The starting design is an antibody Fv that takes up no reliable modelled position on its target, a HEAT repeat domain-containing protein from Actinomycetes.

Target sequence: MSRTFREAMWLMRRHDPQRREDGFNLLRPVAHEHVDELIEAFHAERDDHGLRYWLLELIGEARSDTALPVLAAQLDADDELFRTCAERSLRLLDTKEARRLLYEWNQRASGDHRRANRG

Starting design: VH: EVQLVQSGAEVKKPGESLKISCKGSGYTSIKYYIGWVRQMPGKGLEWMGIIFPYMSFLRYSPSFQGQVTISADKSITTAYLQWSSLKASDTAMYYCARRDLFARPDTLHWGQGTLVTVSS VL: DIVMTQTPLSSPVTLGQPASISCRSSQSLLSSSGRTYLYWLQQRPGQPPRLLIYEASNRASGVPDRFSGSGAGTDFTLKISRVEAEDVGVYYCMQLRETPLTFGGGTKVEIK

The two are predicted to dock like this:
């Protein structure tokens, strides 16, 4: 784990909103360098729902094919915010595989009650 | 355009409970916090506390810890400030303020204020 | 807690003349991400506060260019190059560097 990533995660876990913002801002411009660490941290975080959401945002900022499995999984998340973040992140990634994942997700959503849950 | 609309003025007696509200509109980001600020008559601004609805985060100023309760209802984009037992010294103007994290340019939007008067 | 000290407490000014307000923090407002969490607010009589300057030197939307902010670290200044009647009110500095968020004591700008 890099020093920058370790510092950013420490800040994002503080009980001070400005320190949490500082941690996010340290990683945002370099998210592409920390994709594996971000994905690991996202999967490990079970209690802080907001931190999990910010980690998913950073994973999307990384614009990396390494994130395709986690983004695809979050297209079907129970929380609308995570679904919306995943969809947007795949649109921004805009690779052939990302577009295929979105197409297939939309097709199964039109035959499934999950469309109502997204609204 | 972000707007914060606070509930109307209140006239109360000591010992009564009160819950005032701050309803937001005109924004789609969930990366924000709502702060509450007190201004006693003729005095400056005092920060009471801050809530991040989507981060499960709530922090009080030490001066207000245990004196008020800050809460939020994400489904209607509304933050609340409440007292279980008002004192005459709670007479003040109360403002809510919203900051969107990571916004460019930075923003800080203020509600119109809620005047709370507590007297016998 | 970061203490914010604001001077002067009152600034009576002739219309069209400049005003200068000082704010000092007890610790640096520079964050590890390179941002300076110093904000200036204007409160006109009977109105809520309004953001004038964010991050020490940037004018908020709709703020006239006669308002300027400067400073770094612990020492900050708000200047009004030519005071107009509508500039009457109380000006506050505010730090957002860490909780508890704190304000300066305010500077009343008035026309003499």
């Amino acid at each position: 784990m890099s020093r920058t990533f370790r510092e950013a995660m420490w800040l994002m876990r503080r009980h001070d909103p400005q320190r949490r913002e500082d941690g996010f801002n340290l990683l945002r411009p370099v998210a592409h360098e920390h994709v594996d660490e971000l994905i690991e941290a996202f999967h490990a975080e079970r209690d802080d729902h907001g931190l999990r959401y910010w980690l998913l945002e950073l994973i999307g900022e990384a614009r990396s094919d390494t994130a395709l499995p986690v983004l695809a999984a979050q297209l079907d998340a129970d929380d609308e915010l995570f679904r919306t973040c995943a969809e947007r992140s795949l649109r921004l990634l805009d690779t052939k595989e990302a577009r295929r994942l979105l197409y297939e997700w939309n097709q199964r959503a039109s035959g499934d009650h999950r469309r109502a849950n997204r609204g | 355009e972000v707007q914060l609309v606070q509930s109307g003025a209140e006239v109360k007696k000591p010992g009564e409970s009160l819950k005032i509200s701050c309803k937001g509109s005109g924004y789609t980001s969930i990366k924000y916090y709502i702060g509450w600020v007190r201004q006693m008559p003729g005095k400056g601004l005092e920060w009471m506390g801050i809530i991040f609805p989507y981060m499960s985060f709530l922090r009080y100023s030490p001066s207000f810890q245990g004196q008020v309760t800050i809460s939020a209802d994400k489904s209607i984009t509304t933050a609340y400030l409440q007292w279980s037992s008002l004192k005459a010294s709670d007479t003040a103007m109360y403002y809510c303020a919203r900051r969107d994290l990571f916004a460019r340019p930075d923003t800080l939007h203020w509600g119109q204020g809620t005047l709370v008067t507590v007297s016998s | 807690d970061i203490v914010m000290t604001q001077t002067p407490l009152s600034s009576p000014v002739t219309l069209g003349q400049p005003a200068s307000i000082s704010c000092r923090s007890s610790q640096s407002l520079l964050s590890s991400s390179g941002r300076t969490y110093l904000y200036w607010l204007q409160q006109r009589p009977g109105q809520p506060p309004r953001l004038l300057i964010y991050e020490a030197s940037n004018r908020a939307s709709g703020v006239p260019d006669r308002f300027s902010g400067s400073g770094a670290g612990t020492d900050f200044t708000l200047k009004i190059s030519r005071v107009e009647a509508e500039d009457v009110g109380v000006y506050y500095c505010m730090q957002l560097r860490e909780t508890p968020l704190t304000f300066g004591g305010g500077t009343k700008v008035e026309i003499k």

All structures and outcomes here are computed predictions, untested by experiment. Binder residues carry H: (heavy chain) or L: (light chain), and target residues have no prefix. Numbering is sequential along each chain.

Introduced into the starting design, H:L101P gives a predicted affinity that is greatly improved. The Fv now has a defined pose, with H:Pro101 of CDR-H3 against Glu21 and Trp54. Proline restricts the backbone and may hold the loop in a shape that fits this surface. This variant becomes the running best.

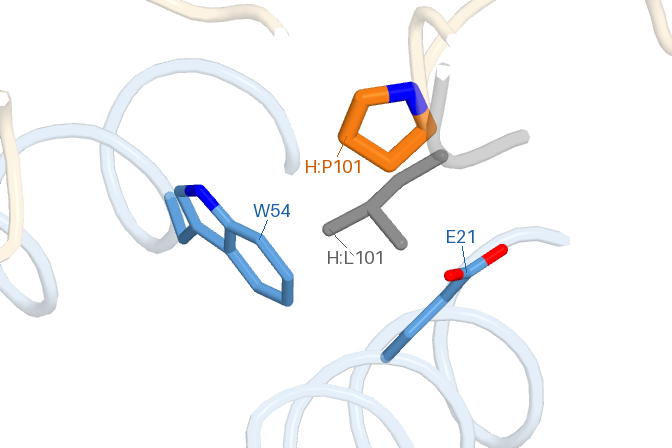
H:L101P is shown with the old side chain in gray, the new one in orange, and target residues Glu21 and Trp54 in blue. Dashes in these pictures mark polar contacts in a single prediction; the description keeps to bonds found in a majority of the models.

For H:R104Y, the computed result is weaker binding. Neither side chain at this CDR-H3 position keeps hold of the target, so the effect may be indirect. L:Tyr37 gains a hydrogen bond to Glu21, but H:Pro101 leaves that residue and L:Ser31 loses its hydrogen bond to Asp22. H:Arg104 is kept.

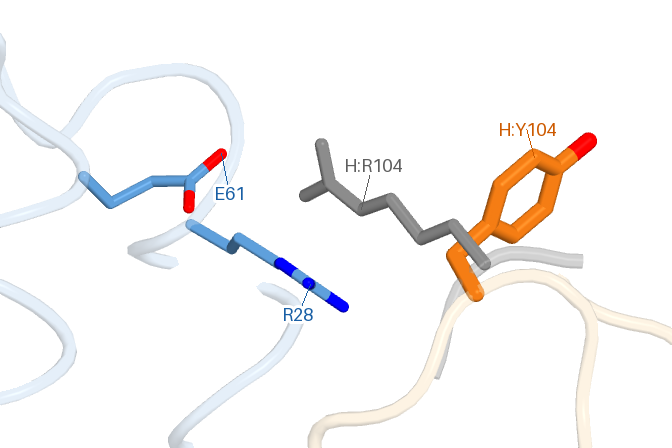
H:R104Y is shown with target residues Arg28 and Glu61.

H:K31R/H:F57L makes a worse predicted binder, and the pose changes. In CDR-H1, H:Lys31 lies against Tyr53, whereas the arginine forms salt bridges with Glu21 and Glu57 and meets Phe24 and Trp54. In CDR-H2, H:Phe57 rests on His15 and Pro17, whereas the leucine only grazes Glu80, Leu81 and Thr84. This variant cannot separate the two effects, and the pair is set aside.

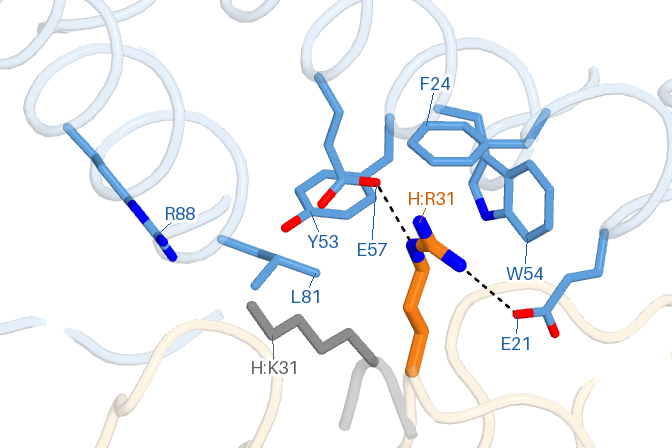
H:K31R is shown with target residues including Glu21, Tyr53, Trp54 and Glu57.

The interface after H:P101L/L:S33K is predicted to be far less stable. No dependable pose remains. The pair removes both the CDR-H3 proline and a CDR-L1 serine that hydrogen-bonds to Asp22 and fits against Asn25 and Leu26. Either loss could be responsible, and the running best is unchanged.

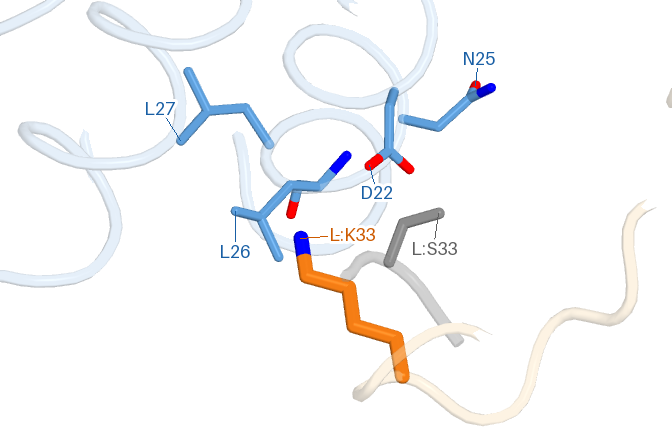
L:S33K is laid onto the earlier design's pose, beside target residues Asp22, Asn25, Leu26 and Leu27.

With H:M55L/L:S32D, predicted binding goes up sharply. In CDR-H2, H:Met55 touches Gly50 and Trp54, while the leucine meets Gly50, Tyr53 and Leu81, a largely nonpolar patch that may suit its branched tip. H:Ile30 also gains contact with Glu80, although H:Phe52 and H:Tyr54 lose some packing. In CDR-L1, L:Ser32 only skims the target, whereas the aspartate lies against Glu7 and makes a backbone hydrogen bond to Asp22, despite sharing their negative charge. Neither mutation can be credited alone, and both enter the running best.

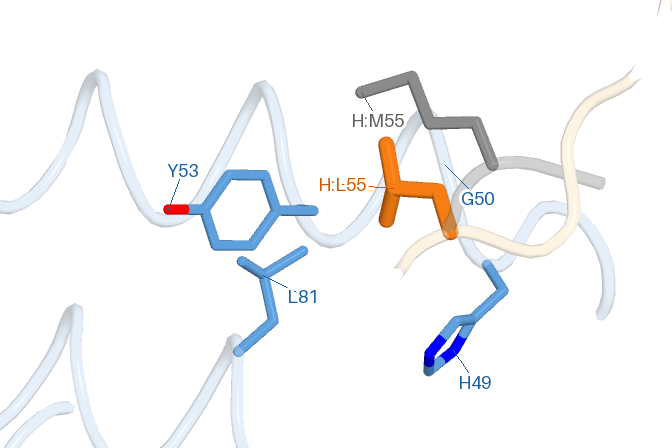
H:M55L is shown with target residues His49, Gly50, Tyr53 and Leu81, the old binder being laid onto the new pose.

Given L:S33E, modelled binding drops steeply. The glutamate still touches Asn25 and Leu26, but it replaces the serine's hydrogen bond to Asp22 with a nearby negative charge, which probably repels. Heavy-chain contacts with Pro17 and Glu80 are also lost, and H:Leu55 leaves Leu81. The serine stays.

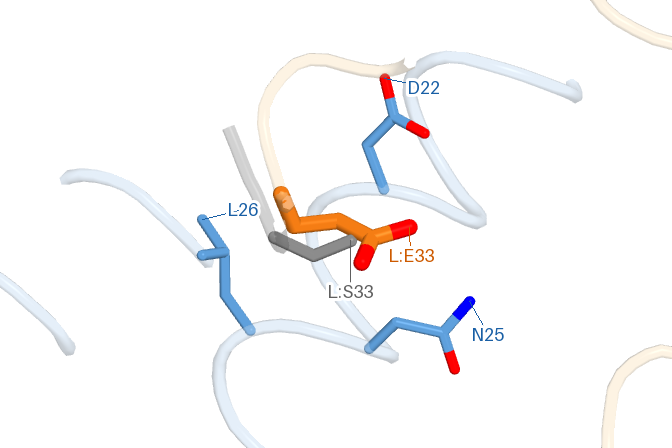
L:S33E is shown with target residues Asp22, Asn25 and Leu26.

Introduced alone, H:F57L gives a predicted affinity that is roughly conserved. The ring's packing against Pro17 gives way to a glancing contact with Arg20, which suggests that this packing contributes little. The running best retains H:Phe57.

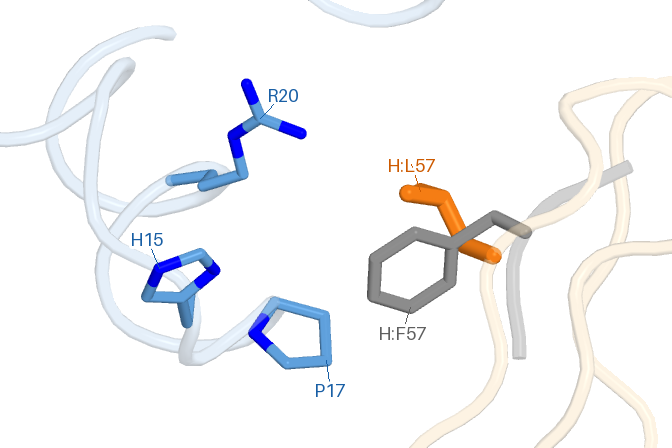
H:F57L is shown with target residues His15, Pro17 and Arg20.

For L:R35G, the computed result is much weaker binding. L:Arg35 of CDR-L1 rests on Asn25, while glycine makes no lasting contact and may loosen the loop. Across the interface, H:Leu55 leaves Tyr53 and Leu81, and H:Ile30 leaves Glu80. New packing by H:Phe52 and H:Phe57 apparently does not compensate, and the arginine is kept.

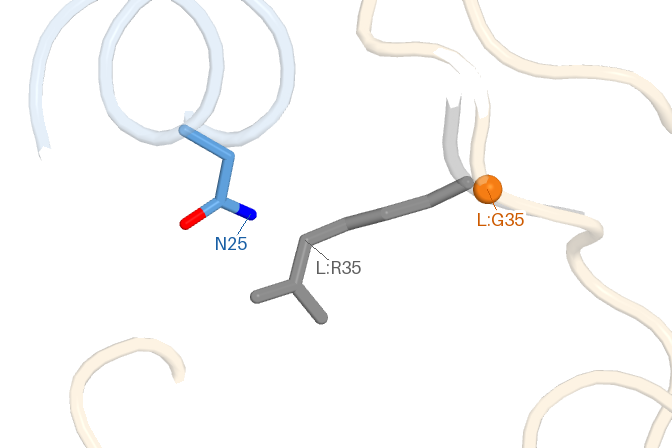
L:R35G is shown with target residue Asn25.

L:E98N makes a worse predicted binder. Both side chains at this CDR-L3 position only brush Asp16 and Gln18, with asparagine also grazing Arg19, so the local contacts do not explain the result. H:Ile30 and H:Leu55 lose the same packing as in the previous variant, hinting at a shift of the Fv. The mutation is dropped.

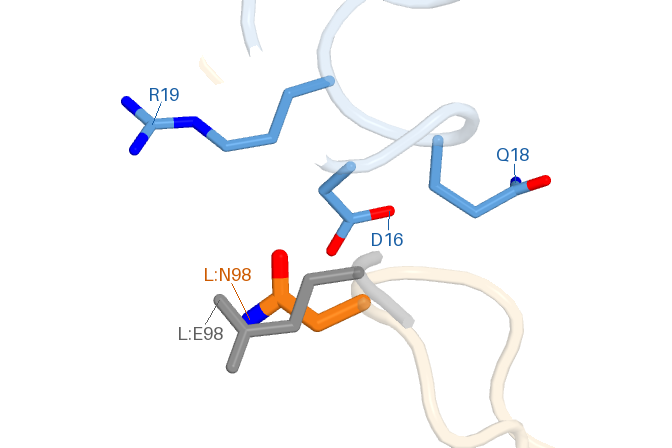
L:E98N is shown with target residues Asp16, Gln18 and Arg19.

The modelled interface after L:S33M is far less stable, and the Fv can no longer be placed reliably. Methionine is uncharged, so repulsion cannot be the whole explanation at this position. Like glutamate and lysine, it is long and lacks a hydroxyl, which suggests that the space beside Asp22, Asn25 and Leu26 suits a small hydrogen-bond donor. L:Ser33 remains.

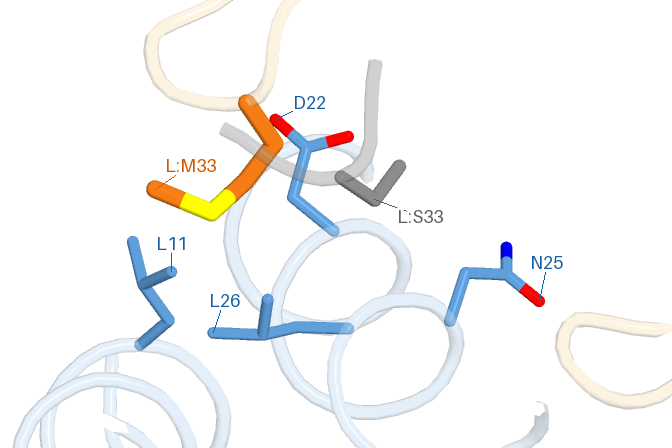
L:S33M is shown with target residues Leu11, Asp22, Asn25 and Leu26.

With H:R59T/L:S31H, predicted binding goes down sharply. The threonine in CDR-H2 preserves the arginine's contact with Pro17, and the histidine in CDR-L1 hydrogen-bonds to Asp22 as the serine does, while also pressing against it. L:Arg97 gains a salt bridge with Asp22, but L:Asp32 loses its hold on both Glu7 and Asp22. The bulkier histidine may displace its neighbor, although the two mutations are not tested separately. Neither is carried forward.

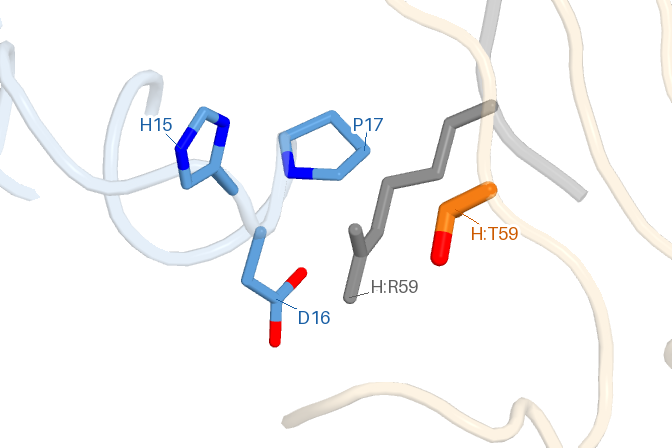
H:R59T is shown with target residues His15, Asp16 and Pro17.

Given H:K31R alone, modelled binding rises. The arginine keeps the salt bridge that H:Lys31 makes with Glu57 in the running best, and trades packing against Tyr53 for packing against Arg88. Flat guanidinium groups can stack despite their like charge, which may help here. Elsewhere, H:Arg99 gains a hydrogen bond to Gln18, and H:Arg104 moves away from Arg28 as L:Arg35 approaches it. The earlier variant containing H:K31R differs in background and pose and also carries H:F57L, so context appears to matter. The mutation joins the running best.

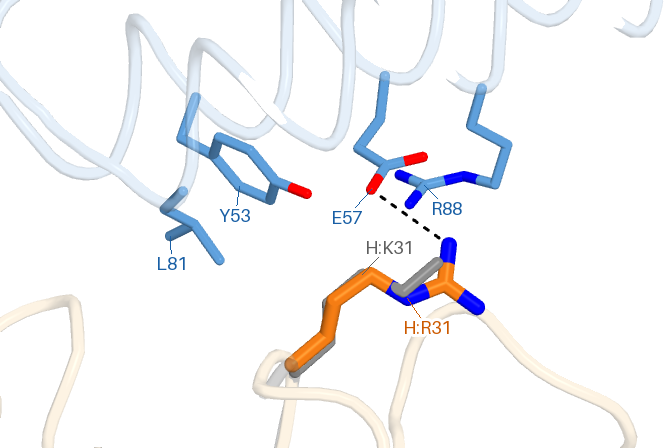
H:K31R is shown with target residues Tyr53, Glu57, Leu81 and Arg88.

Introduced into the binder, L:D32N gives a predicted affinity that is severely compromised. Removing a negative charge beside Glu7 and Asp22 might seem helpful, yet the asparagine leaves both and lies against Asp78, while H:Leu55 loses Gly50. The contacts do not explain why so small a change causes this rearrangement. L:Asp32 is kept.

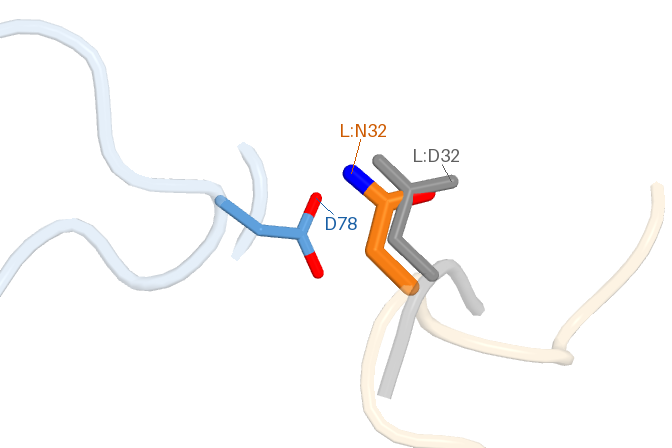
L:D32N is shown with target residue Asp78, the old binder being laid onto the new pose.

For H:L55V, the computed result is weaker binding. Valine still touches Gly50 but seems too short to reach Tyr53 and Leu81 as leucine does. H:Arg99 also loses its hydrogen bond to Gln18, and H:Arg104 returns to the like-charged Arg28. The leucine stays.

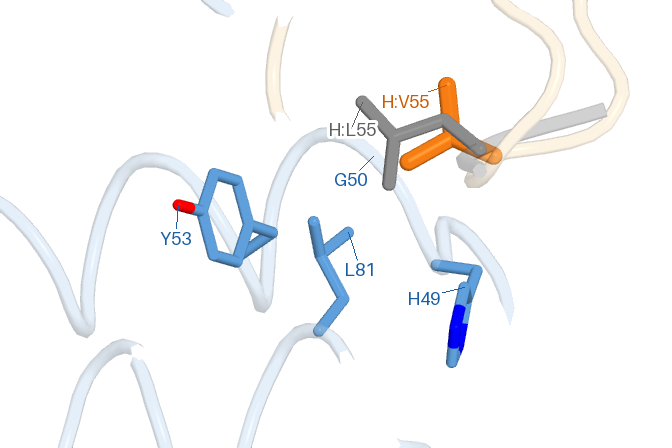
H:L55V is shown with target residues His49, Gly50, Tyr53 and Leu81.

H:L55Q/H:F102H makes a far worse predicted binder. The glutamine keeps Gly50 but exchanges Tyr53 and Leu81 for Trp54 and a hydrogen bond to Arg20. In CDR-H3, the histidine retains most contacts of H:Phe102 and adds hydrogen bonds to Trp54 and Glu57, but it too loses Tyr53. The added polar bonds apparently do not repay the lost nonpolar packing, though each mutation's share is unknown. The pair is not adopted.

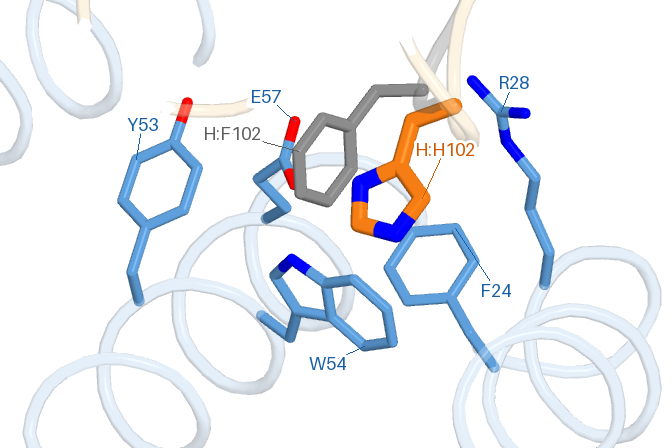
H:F102H is shown with target residues Phe24, Arg28, Tyr53, Trp54 and Glu57.

The best design overall carries H:K31R/H:M55L/H:L101P/L:S32D. It has a well-defined modelled interface and is predicted to bind far better than the starting design.

Final design: VH: EVQLVQSGAEVKKPGESLKISCKGSGYTSIRYYIGWVRQMPGKGLEWMGIIFPYLSFLRYSPSFQGQVTISADKSITTAYLQWSSLKASDTAMYYCARRDPFARPDTLHWGQGTLVTVSS VL: DIVMTQTPLSSPVTLGQPASISCRSSQSLLSDSGRTYLYWLQQRPGQPPRLLIYEASNRASGVPDRFSGSGAGTDFTLKISRVEAEDVGVYYCMQLRETPLTFGGGTKVEIK

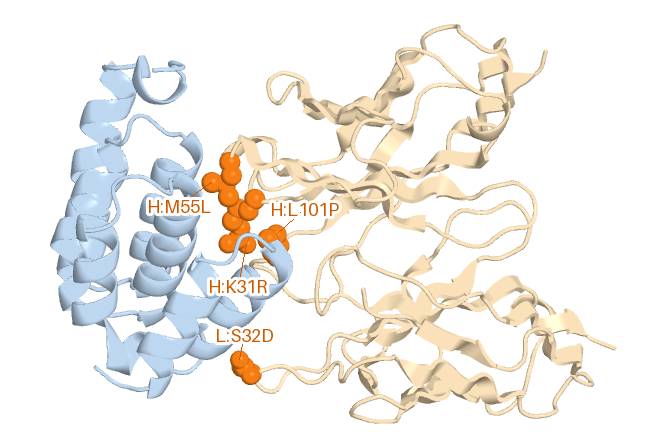
The whole final complex is shown with the target in pale blue, the binder in pale orange, and the side chains that differ from the start as orange spheres.

The predictions favor a binder that covers the target's nonpolar surface with its heavy chain. H:Pro101 supplies a rigid residue against Glu21 and Trp54, H:Phe102 an aromatic ring among Phe24, Tyr53 and Trp54, and H:Leu55 a hydrophobic side chain spanning Gly50, Tyr53 and Leu81. Around these, H:Arg31 and H:Arg99 pair with Glu57 and Glu21 respectively, while H:Phe57 tolerates replacement by leucine.

On the light chain, the predictions favor small polar residues around Asp22, namely L:Ser31, L:Asp32 and especially L:Ser33, with the long side chain of L:Arg35 reaching Asn25. They disfavor long side chains in place of L:Ser33, glycine for L:Arg35, asparagine for L:Asp32, and shortening H:Leu55 or making it and H:Phe102 polar together. They also favor keeping H:Arg104 and L:Glu98, where the substitutions tried lower predicted binding even though these residues make little direct contact.